Replacements in an antibody Fv against a tail assembly protein

Target, tail assembly protein (possibly one domain of it): MATFTLEKLREAADKKYAPTVIEAGDDSFTLQNLLRMEDSRRKRVSKLLEKADALSDEKEASTDFDATVKIFREIVVEAEANGRGKELVELVNDDAVLIDVVTAWLEASQAGEV

Starting antibody Fv: VH: EVQLQQSGPELVQPGASVKISCKTSGYFLSFGTVHWVKQSHGKSLEWIGGINLFFGTTSYKQSFKDKATLTVDKSSSTAYMELNSLTSEDSAVYYCATPKKPYWGQGTLVTVSA VL: DILLTQSPAILSVSPGERVSFSCRASQSIDLDLHWFQQRINGSPRLLIEYVLLLNSGIPSRFSGSGSGTDFTLTINSVESEDIADYYCQQRYSPSPTFGSGTKLEIK

Modelled complex:
Amino acid sequence: MATFTLEKLREAADKKYAPTVIEAGDDSFTLQNLLRMEDSRRKRVSKLLEKADALSDEKEASTDFDATVKIFREIVVEAEANGRGKELVELVNDDAVLIDVVTAWLEASQAGEV
Amino acid sequence: EVQLQQSGPELVQPGASVKISCKTSGYFLSFGTVHWVKQSHGKSLEWIGGINLFFGTTSYKQSFKDKATLTVDKSSSTAYMELNSLTSEDSAVYYCATPKKPYWGQGTLVTVSA
Amino acid sequence: DILLTQSPAILSVSPGERVSFSCRASQSIDLDLHWFQQRINGSPRLLIEYVLLLNSGIPSRFSGSGSGTDFTLTINSVESEDIADYYCQQRYSPSPTFGSGTKLEIK
Repeated sequence: MATFTLEKLREAADKKYAPTVIEAGDDSFTLQNLLRMEDSRRKRVSKLLEKADALSDEKEASTDFDATVKIFREIVVEAEANGRGKELVELVNDDAVLIDVVTAWLEASQAGEV
Repeated sequence: EVQLQQSGPELVQPGASVKISCKTSGYFLSFGTVHWVKQSHGKSLEWIGGINLFFGTTSYKQSFKDKATLTVDKSSSTAYMELNSLTSEDSAVYYCATPKKPYWGQGTLVTVSA
Repeated sequence: DILLTQSPAILSVSPGERVSFSCRASQSIDLDLHWFQQRINGSPRLLIEYVLLLNSGIPSRFSGSGSGTDFTLTINSVESEDIADYYCQQRYSPSPTFGSGTKLEIK
């Protein structure tokens, strides 16, 4: 049976569940890892992800790009650690860049893998 | 549970192309990235690239940029990798996998023979 | 690309013995080093992530240590089902890389 110090375990876990940091000039925005979010926010983000996933349903017709982007903006607002999510969304002001931001966050958060 | 099911083995001639599929199932994977990994017989694993299942955005290891093309069929949550201009050096087992957990496909054997 | 060098290429031990696998990185990768097992005809299986975090379902006889450039996977008491190839992986860079692997043989 392996024995670990609490500090080493914590250091490794902090790397595993690290936030996604977006730097914009001198500003820095922090999107919390989904698994490190406060329960009520995590539940709201999970519901937003379910809603976006439902838009890809073949039965529901073609995916609405604008509706998906709107959901992704809401996810960024919820995930930003310092309440600056709306500021980040406005600063990005580019749907392709927003998609890249959310995609990086989704991968780091492993939400669909756990 | 996330599952990745790959297409069956391929026997192809030099100079041809082959397209391998990776069908995903699971709650979150429709927004996730699928990575592709090459394993030549008796050799280590080599990352090829990745593709987001929802948006189709791609990343490639530089050495594979002219060899591999990653695509996705969003409606079926299926990732594809096409390998072009096949040579004996392309003979390998190819895996698809999720980024961090990871979940792995069962592998697709590609054999390039004269 | 970050090169991961594994040594030795082959380890041959008896059941119940302790065995250690070495992985050395060409540059510091902090704690972003992960260990995989691959049995014959199987897909890779994650054993340990971030040097020391045991993946779910992995027996406690597996452990990891190291940081920076030098990393070790240890099996305290080798069992017959541990016959496999073992790979280290770094995810520090955007282009992940794997080590060359170490084959474990049981006598």

The site is mostly helical, with an apolar patch around Leu49, Phe72 and Leu106, a lysine-rich N-terminal stretch and a C-terminal tail bearing Glu113. H: and L: mark the antibody's heavy and light chains, and unprefixed residues are the target's. Numbering is sequential along each chain.

All structures and binding outcomes here are computed, not measured. Each candidate is compared with its parent, the best design so far.

1. Q: In CDR-L2, L:Tyr50 rests against Ala12, Lys15 and Lys16. What does L:p.Tyr50Glu do to the interaction? A: It is predicted to loosen it greatly, and the parent stays. The model finds no reliable placement for the complex. Even beside lysines, a carboxylate probably cannot replace a ring's broad contact.

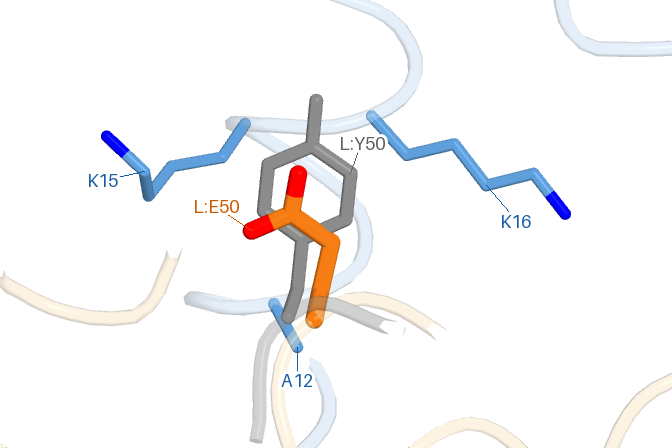
L:p.Tyr50Glu beside Ala12, Lys15 and Lys16, with the old side chain gray, the new one orange and target residues blue. Dashes in these pictures mark polar contacts in a single prediction; the text counts only contacts that most of the models share.

2. Q: In CDR-H3, H:Lys100 touches Gln110 and its backbone hydrogen-bonds to Glu113. Does H:p.Lys100Met improve or worsen binding? A: It worsens predicted binding, so the parent stays. Methionine keeps Gln110, but hydrogen bonds to Glu113 vanish here and at H:Thr98, H:Lys101 and H:Tyr103. The positive charge may help hold the acidic tail.

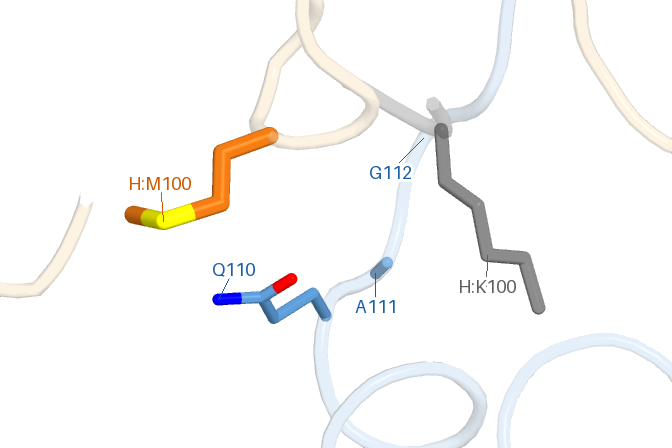
H:p.Lys100Met near Gln110, Ala111 and Gly112, with the old binder laid onto the new pose.

3. Q: H:Asn52 grazes Thr103, L:Leu31 lies against Glu11 and Lys15, and framework L:Glu49 forms a salt bridge with Lys16. Is H:p.Asn52Leu/L:p.Leu31Asn/L:p.Glu49Ala likely to make the binder stickier? A: No, it is modelled as less sticky and is dropped. H:Leu52 makes only glancing contact and L:Asn31 hydrogen-bonds to Lys15, but the Lys16 bridge goes. The binder also moves, shedding bonds to Glu113. Any of the replacements could be responsible.

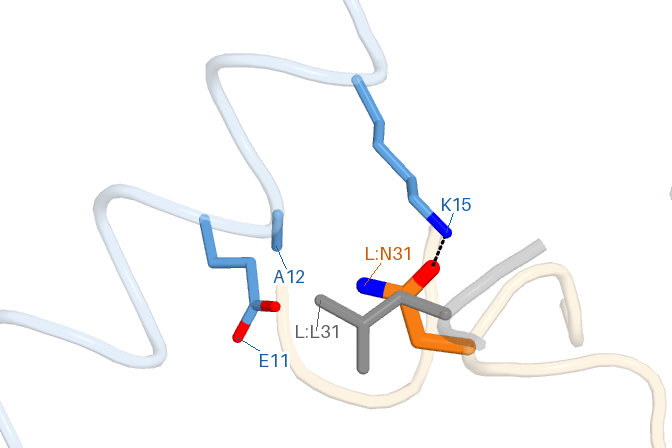
L:p.Leu31Asn near Glu11, Ala12 and Lys15.

4. Q: H:Phe28 in CDR-H1 contacts Leu49, Ala111 and Gly112. H:Thr33 brushes Thr103 and Glu107, and H:Pro99 brushes Glu107 and Glu113. How would you characterise H:p.Phe28Tyr/H:p.Thr33Ser/H:p.Pro99Val? A: Predicted binding is impaired, and the parent stays. H:Ser33 gains hydrogen bonds to Glu107, but H:Tyr28 keeps only Leu49, H:Val99 loses Glu113, and CDR-H3 bonds to Glu113 break. A looser hold on the tail may outweigh the gain.

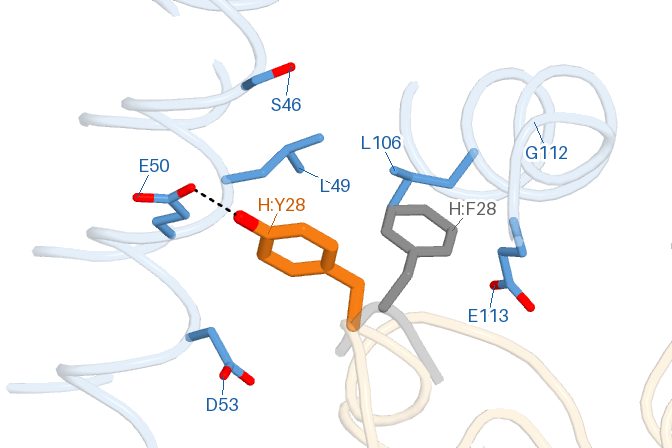
H:p.Phe28Tyr near Leu49, Gly112 and Glu113.

5. Q: In CDR-H2, H:Phe55 sits against Phe72 and Ile99. Does H:p.Phe55Thr weaken or strengthen the association? A: It strengthens the modelled association and becomes the parent. Threonine only skims Ile99 and Asp100, but H:Phe54 trades Ser56 for Ile99, and H:Phe28 gains contact and a backbone hydrogen bond with Asp53. Removing a bulky ring may let its neighbours settle better.

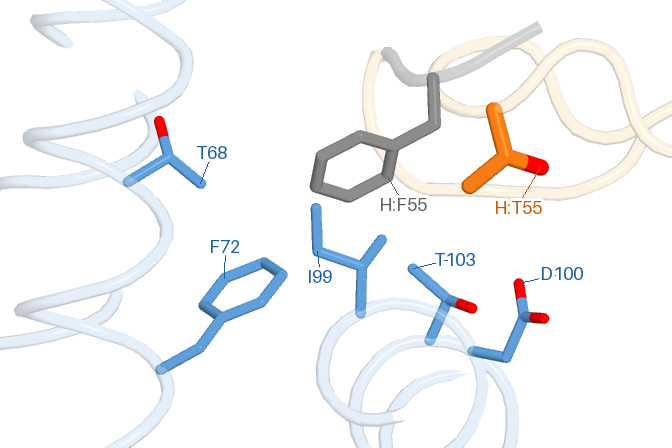
H:p.Phe55Thr near Phe72, Ile99 and Asp100.

6. Q: H:Phe28 now contacts Leu49, Glu50, Asp53 and Gly112. Would H:p.Phe28Tyr alone make a weaker binder? A: Not weaker, just about equivalent in the prediction, so the parent stays. Tyrosine merely grazes Asp53, while H:Tyr27 loses Glu50 and H:Thr98 its bond to Glu113. The contacts do not explain why this costs so little.

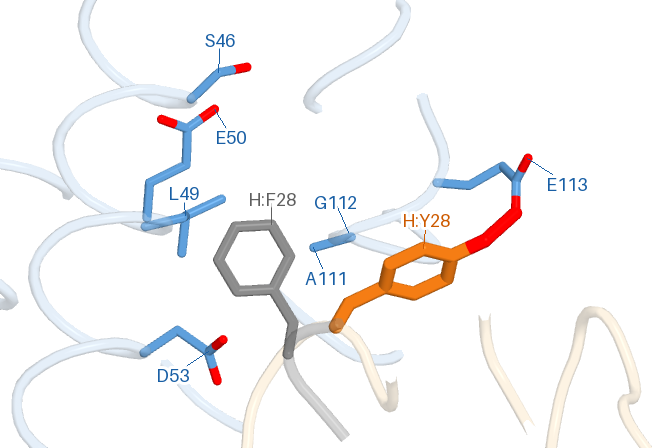
H:p.Phe28Tyr near Leu49, Glu50, Asp53 and Gly112.

7. Q: L:Glu49 lies against Lys16 and pairs with its charge. What does L:p.Glu49Tyr do to the interaction? A: It loosens the predicted interaction sharply and is dropped. Tyrosine still touches and hydrogen-bonds to Lys16, while H:Tyr27 loses its bond to Glu50. A neutral hydroxyl seems a poor substitute for the salt bridge.

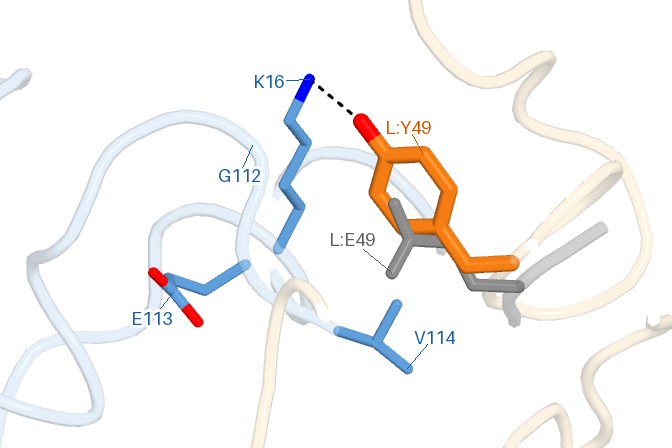
L:p.Glu49Tyr beside Lys16 and tail residues Gly112, Glu113 and Val114.

8. Q: H:Phe28 contacts Leu49, Glu50, Asp53 and Gly112, H:Ser30 hydrogen-bonds to Ser56, and H:Gly32 has no lasting contact. Does H:p.Phe28Tyr/H:p.Ser30Arg/H:p.Gly32Leu improve or worsen binding? A: It improves predicted binding, and all three replacements enter the parent. H:Arg30 lies along Leu55 and Ser56, bonds to the Ala52 backbone and forms a salt bridge with Asp64. H:Leu32 reaches Leu106 and Glu107, and H:Tyr28 retains Leu49 and the backbone bond to Asp53. Some bonds to Glu113 go. Since tyrosine alone looked neutral, the gain probably comes from arginine, leucine or both reaching more surface.

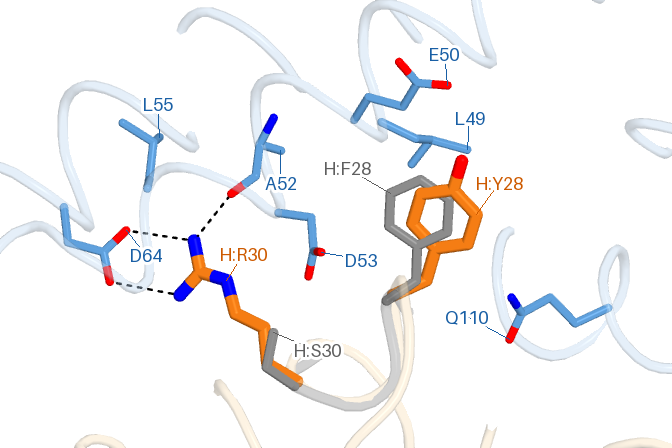
H:p.Phe28Tyr/H:p.Ser30Arg near Leu49, Ala52, Asp53, Leu55 and Asp64.

9. Q: H:Arg30 bridges to Asp64, H:Phe31 nestles among Ala52, Thr68, Phe72 and Leu106, and L:Tyr50 covers Ala12, Lys15 and Lys16. Is H:p.Arg30Leu/H:p.Phe31Trp/L:p.Tyr50Leu likely to be stickier? A: No, it is predicted to be far less sticky, and the parent stays. H:Trp31 and L:Leu50 keep the old partners, but H:Leu30 only brushes Ser56. Losing the arginine's polar bonds is the most visible cost, though the others may also fit poorly.

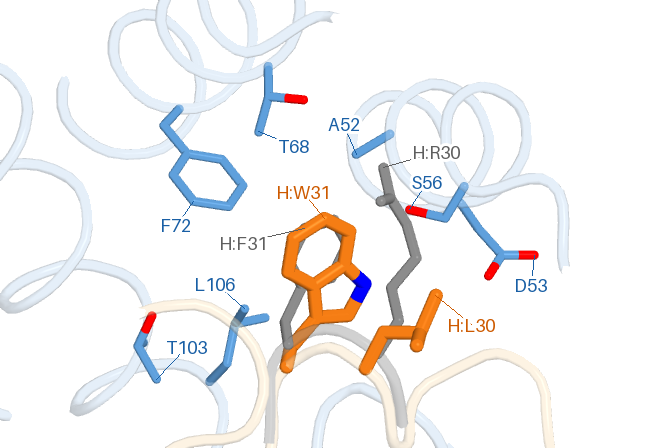
H:p.Arg30Leu/H:p.Phe31Trp near Ala52, Ser56, Thr68, Phe72 and Leu106.

10. Q: H:Phe31 and H:Leu32 share Leu106 at the apolar patch, and L:Tyr50 covers Ala12, Lys15 and Lys16. How would you characterise H:p.Phe31Leu/H:p.Leu32Arg/L:p.Tyr50Lys? A: Modelled binding is severely impaired, and the candidate is dropped. No dependable arrangement emerges. Plausibly, losing the rings and putting charges beside Leu106 and the target's lysines disrupts both chains' footholds.

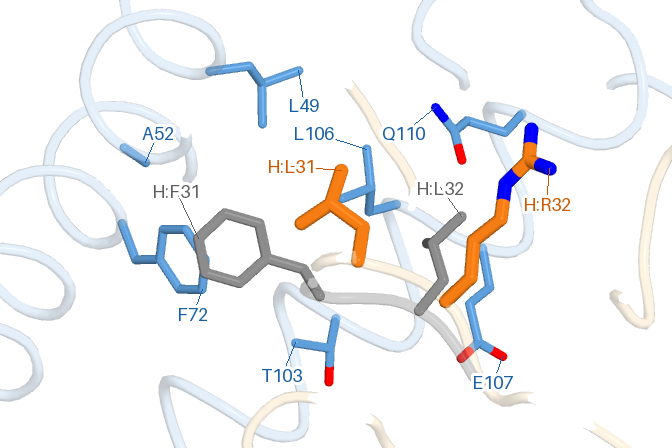
H:p.Phe31Leu/H:p.Leu32Arg near Phe72, Leu106 and Glu107, with the variant laid onto the parent's pose.

11. Q: In CDR-L2, L:Leu52 touches Phe4, Lys8, Leu9 and Ala12. Does L:p.Leu52Val weaken or strengthen the association? A: Neither, by prediction, so the parent stays. Valine gives up only Ala12, suggesting that a shorter apolar side chain suffices.

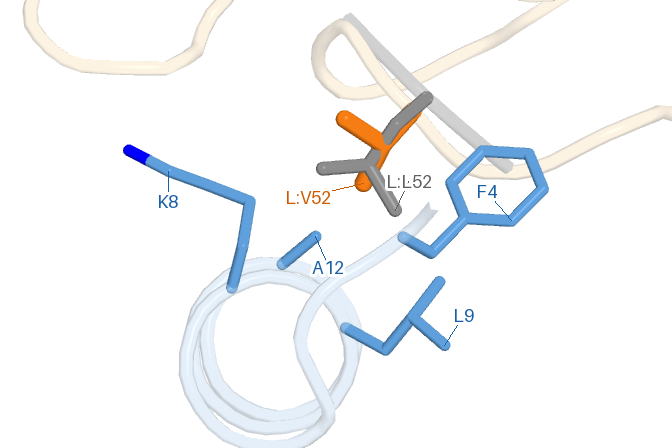
L:p.Leu52Val among Phe4, Lys8, Leu9 and Ala12.

12. Q: H:Tyr27 now just skims Asp53. Would H:p.Tyr27His make a weaker binder? A: No, predicted binding is about equivalent, and the parent stays. Histidine skims Asp53 too, while H:Phe31 gains Asp53 and H:Lys100 loses Gln110. This position probably contributes little in this parent.

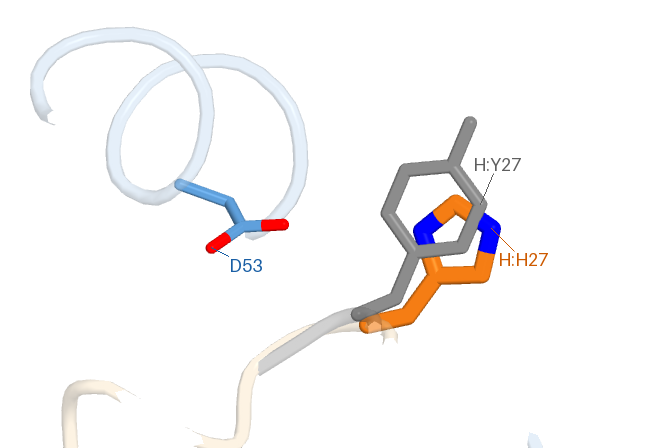
H:p.Tyr27His beside Asp53.

13. Q: H:Arg30 pairs with Asp64, H:Phe31 occupies the apolar patch, and L:Glu49 pairs with Lys16. What does H:p.Arg30Lys/H:p.Phe31Pro/L:p.Glu49Ser do to the interaction? A: It greatly loosens the computed interaction and is dropped. The binder repositions. H:Lys30 bonds to Asp53 and Ser56 but misses Asp64, H:Pro31 holds nothing steadily, and L:Ser49 hardly reaches Lys16. Lost salt bridges and the vacated patch probably add up.

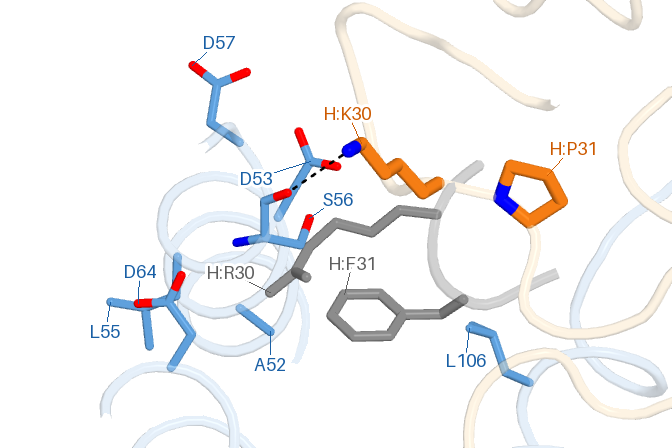
H:p.Arg30Lys/H:p.Phe31Pro near Asp53, Ser56, Asp64 and Leu106.

14. Q: H:Leu32 contacts Leu106 and Glu107. L:Leu31 touches Glu11, Ala12 and Lys15, and L:Leu53 touches Ala12 and Lys16. Does H:p.Leu32Ala/L:p.Leu31Phe/L:p.Leu53Phe improve or worsen binding? A: It worsens predicted binding, so the parent stays. Alanine loses Leu106, L:Phe31 trades Lys15 for Lys8, and L:Phe53 adds Ala13. The shortened H:32 side chain may cost more than the rings supply, but no replacement is isolated.

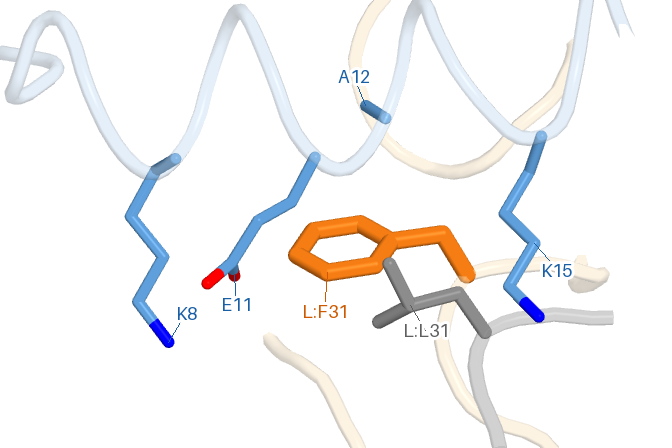
L:p.Leu31Phe near Lys8, Glu11, Ala12 and Lys15.

15. Q: H:Tyr27 grazes Asp53, H:Tyr28 touches Leu49 and bonds to Asp53 through its backbone, and L:Glu49 pairs with Lys16. Is H:p.Tyr27Trp/H:p.Tyr28Asn/L:p.Glu49Tyr likely to be stickier? A: No, it is expected to be much less sticky and is dropped. H:Trp27 spreads over Leu49, Glu50, Asp53 and Gly112 as H:Asn28 retreats. L:Tyr49 again swaps the salt bridge for a hydrogen bond, which could explain much of the loss, as in candidate 7.

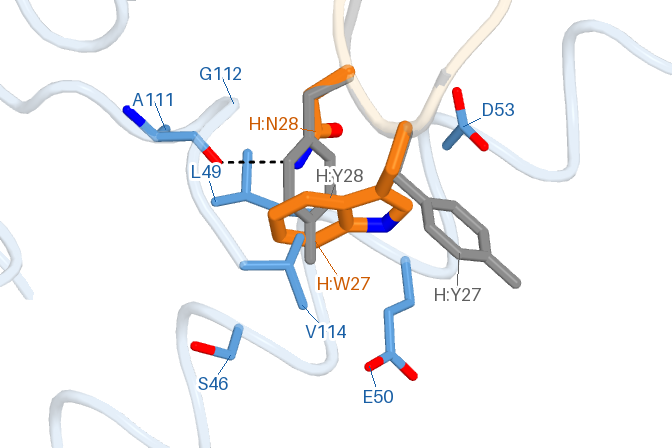
H:p.Tyr27Trp/H:p.Tyr28Asn near Leu49, Glu50, Asp53 and Gly112.

16. Q: H:Tyr28 holds Leu49 and Asp53, H:Asn52 brushes Thr103 and Glu107, and L:Leu52 touches Phe4, Lys8, Leu9 and Ala12. How would you characterise H:p.Tyr28Asp/H:p.Asn52Lys/L:p.Leu52Val? A: Predicted binding is impaired, and the parent stays. H:Lys52 hydrogen-bonds to Thr103 and L:Val52 keeps only Leu9. H:Asp28 loses Leu49 and brings negative charge close to Asp53, making repulsion a plausible cause.

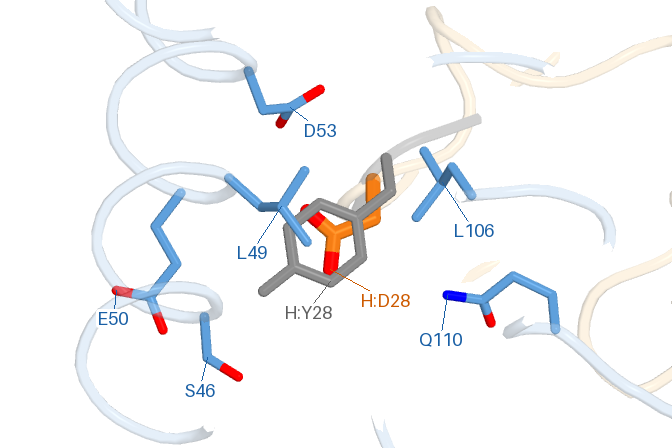
H:p.Tyr28Asp near Leu49, Glu50 and Asp53.

17. Q: H:Tyr28 holds Leu49 and Asp53, H:Lys101 skims Glu113 and Val114, and L:Leu52 touches Phe4, Lys8, Leu9 and Ala12. Does H:p.Tyr28Phe/H:p.Lys101Gln/L:p.Leu52Val weaken or strengthen the association? A: It strengthens the predicted association and becomes the parent. The restored H:Phe28 adds Glu50, Ala111 and Gly112, while the H:Gln101 backbone and H:Thr98 hydrogen-bond to Glu113. L:Val52 loses Ala12, and looked neutral alone. The gain probably reflects a better hold on the tail through one or both heavy-chain replacements.

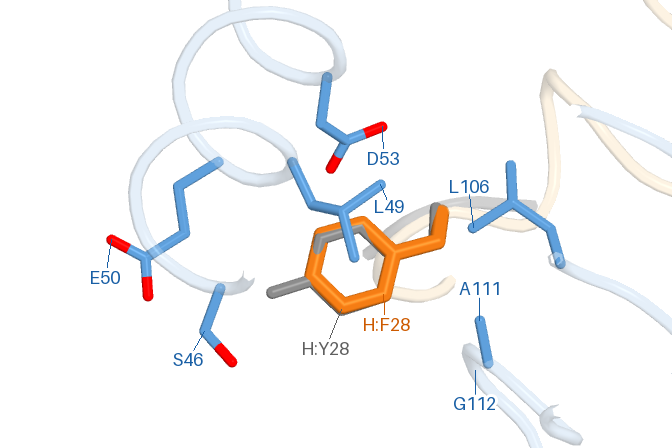
H:p.Tyr28Phe near Leu49, Glu50, Asp53, Ala111 and Gly112.

18. Q: H:Phe31 contacts Ala52, Asp53, Thr68, Phe72 and Leu106. H:Pro99 meets Glu107 and Glu113, and L:Leu31 meets Glu11 and Lys15. Would H:p.Phe31Val/H:p.Pro99Tyr/L:p.Leu31Arg make a weaker binder? A: Yes, much weaker in the model, so the parent stays. L:Arg31 forms a salt bridge with Glu11, but H:Val31 has no lasting contact and H:Tyr99 keeps only Glu107. The binder shifts, pulling H:Phe28 off Leu49. Vacating the apolar patch likely contributes.

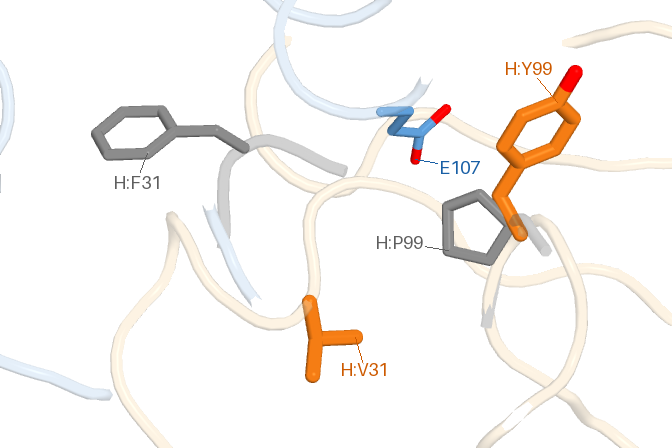
H:p.Phe31Val/H:p.Pro99Tyr with Glu107, the old binder laid onto the new pose.

The best design is candidate 17, which differs from the start by H:p.Ser30Arg/H:p.Gly32Leu/H:p.Phe55Thr/H:p.Lys101Gln/L:p.Leu52Val. Its interface is confidently modelled, and its predicted binding is far better than the starting design's.

Final antibody Fv: VH: EVQLQQSGPELVQPGASVKISCKTSGYFLRFLTVHWVKQSHGKSLEWIGGINLFTGTTSYKQSFKDKATLTVDKSSSTAYMELNSLTSEDSAVYYCATPKQPYWGQGTLVTVSA VL: DILLTQSPAILSVSPGERVSFSCRASQSIDLDLHWFQQRINGSPRLLIEYVVLLNSGIPSRFSGSGSGTDFTLTINSVESEDIADYYCQQRYSPSPTFGSGTKLEIK

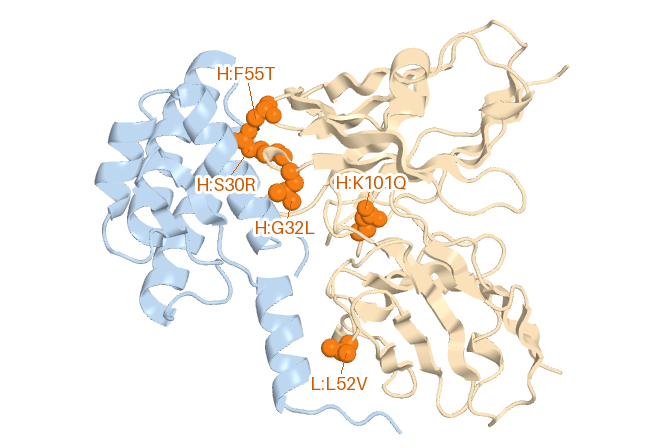
The whole final complex, with the target pale blue, the binder pale orange and side chains that differ from the start as orange spheres.

What does this target want? The predictions favor a CDR-H1 that covers the apolar patch and reaches its acidic rim: an aromatic ring at H:28 against Leu49, arginine at H:30 for Asp64, phenylalanine at H:31 against Phe72, and leucine at H:32 against Leu106. Support for H:30 to H:32 comes only from combined replacements. The predictions also favor threonine over phenylalanine at H:55, and a CDR-H3 that keeps H:Lys100 and hydrogen-bonds to Glu113.

On the light chain, they favor glutamate at L:49 for Lys16, tyrosine at L:50 across Ala12, Lys15 and Lys16, and leucine or valine at L:52. They argue against charge at L:50, an acid at H:28 beside Asp53, small side chains at H:31, and giving up the Lys16 or Asp64 salt bridge for new contacts elsewhere.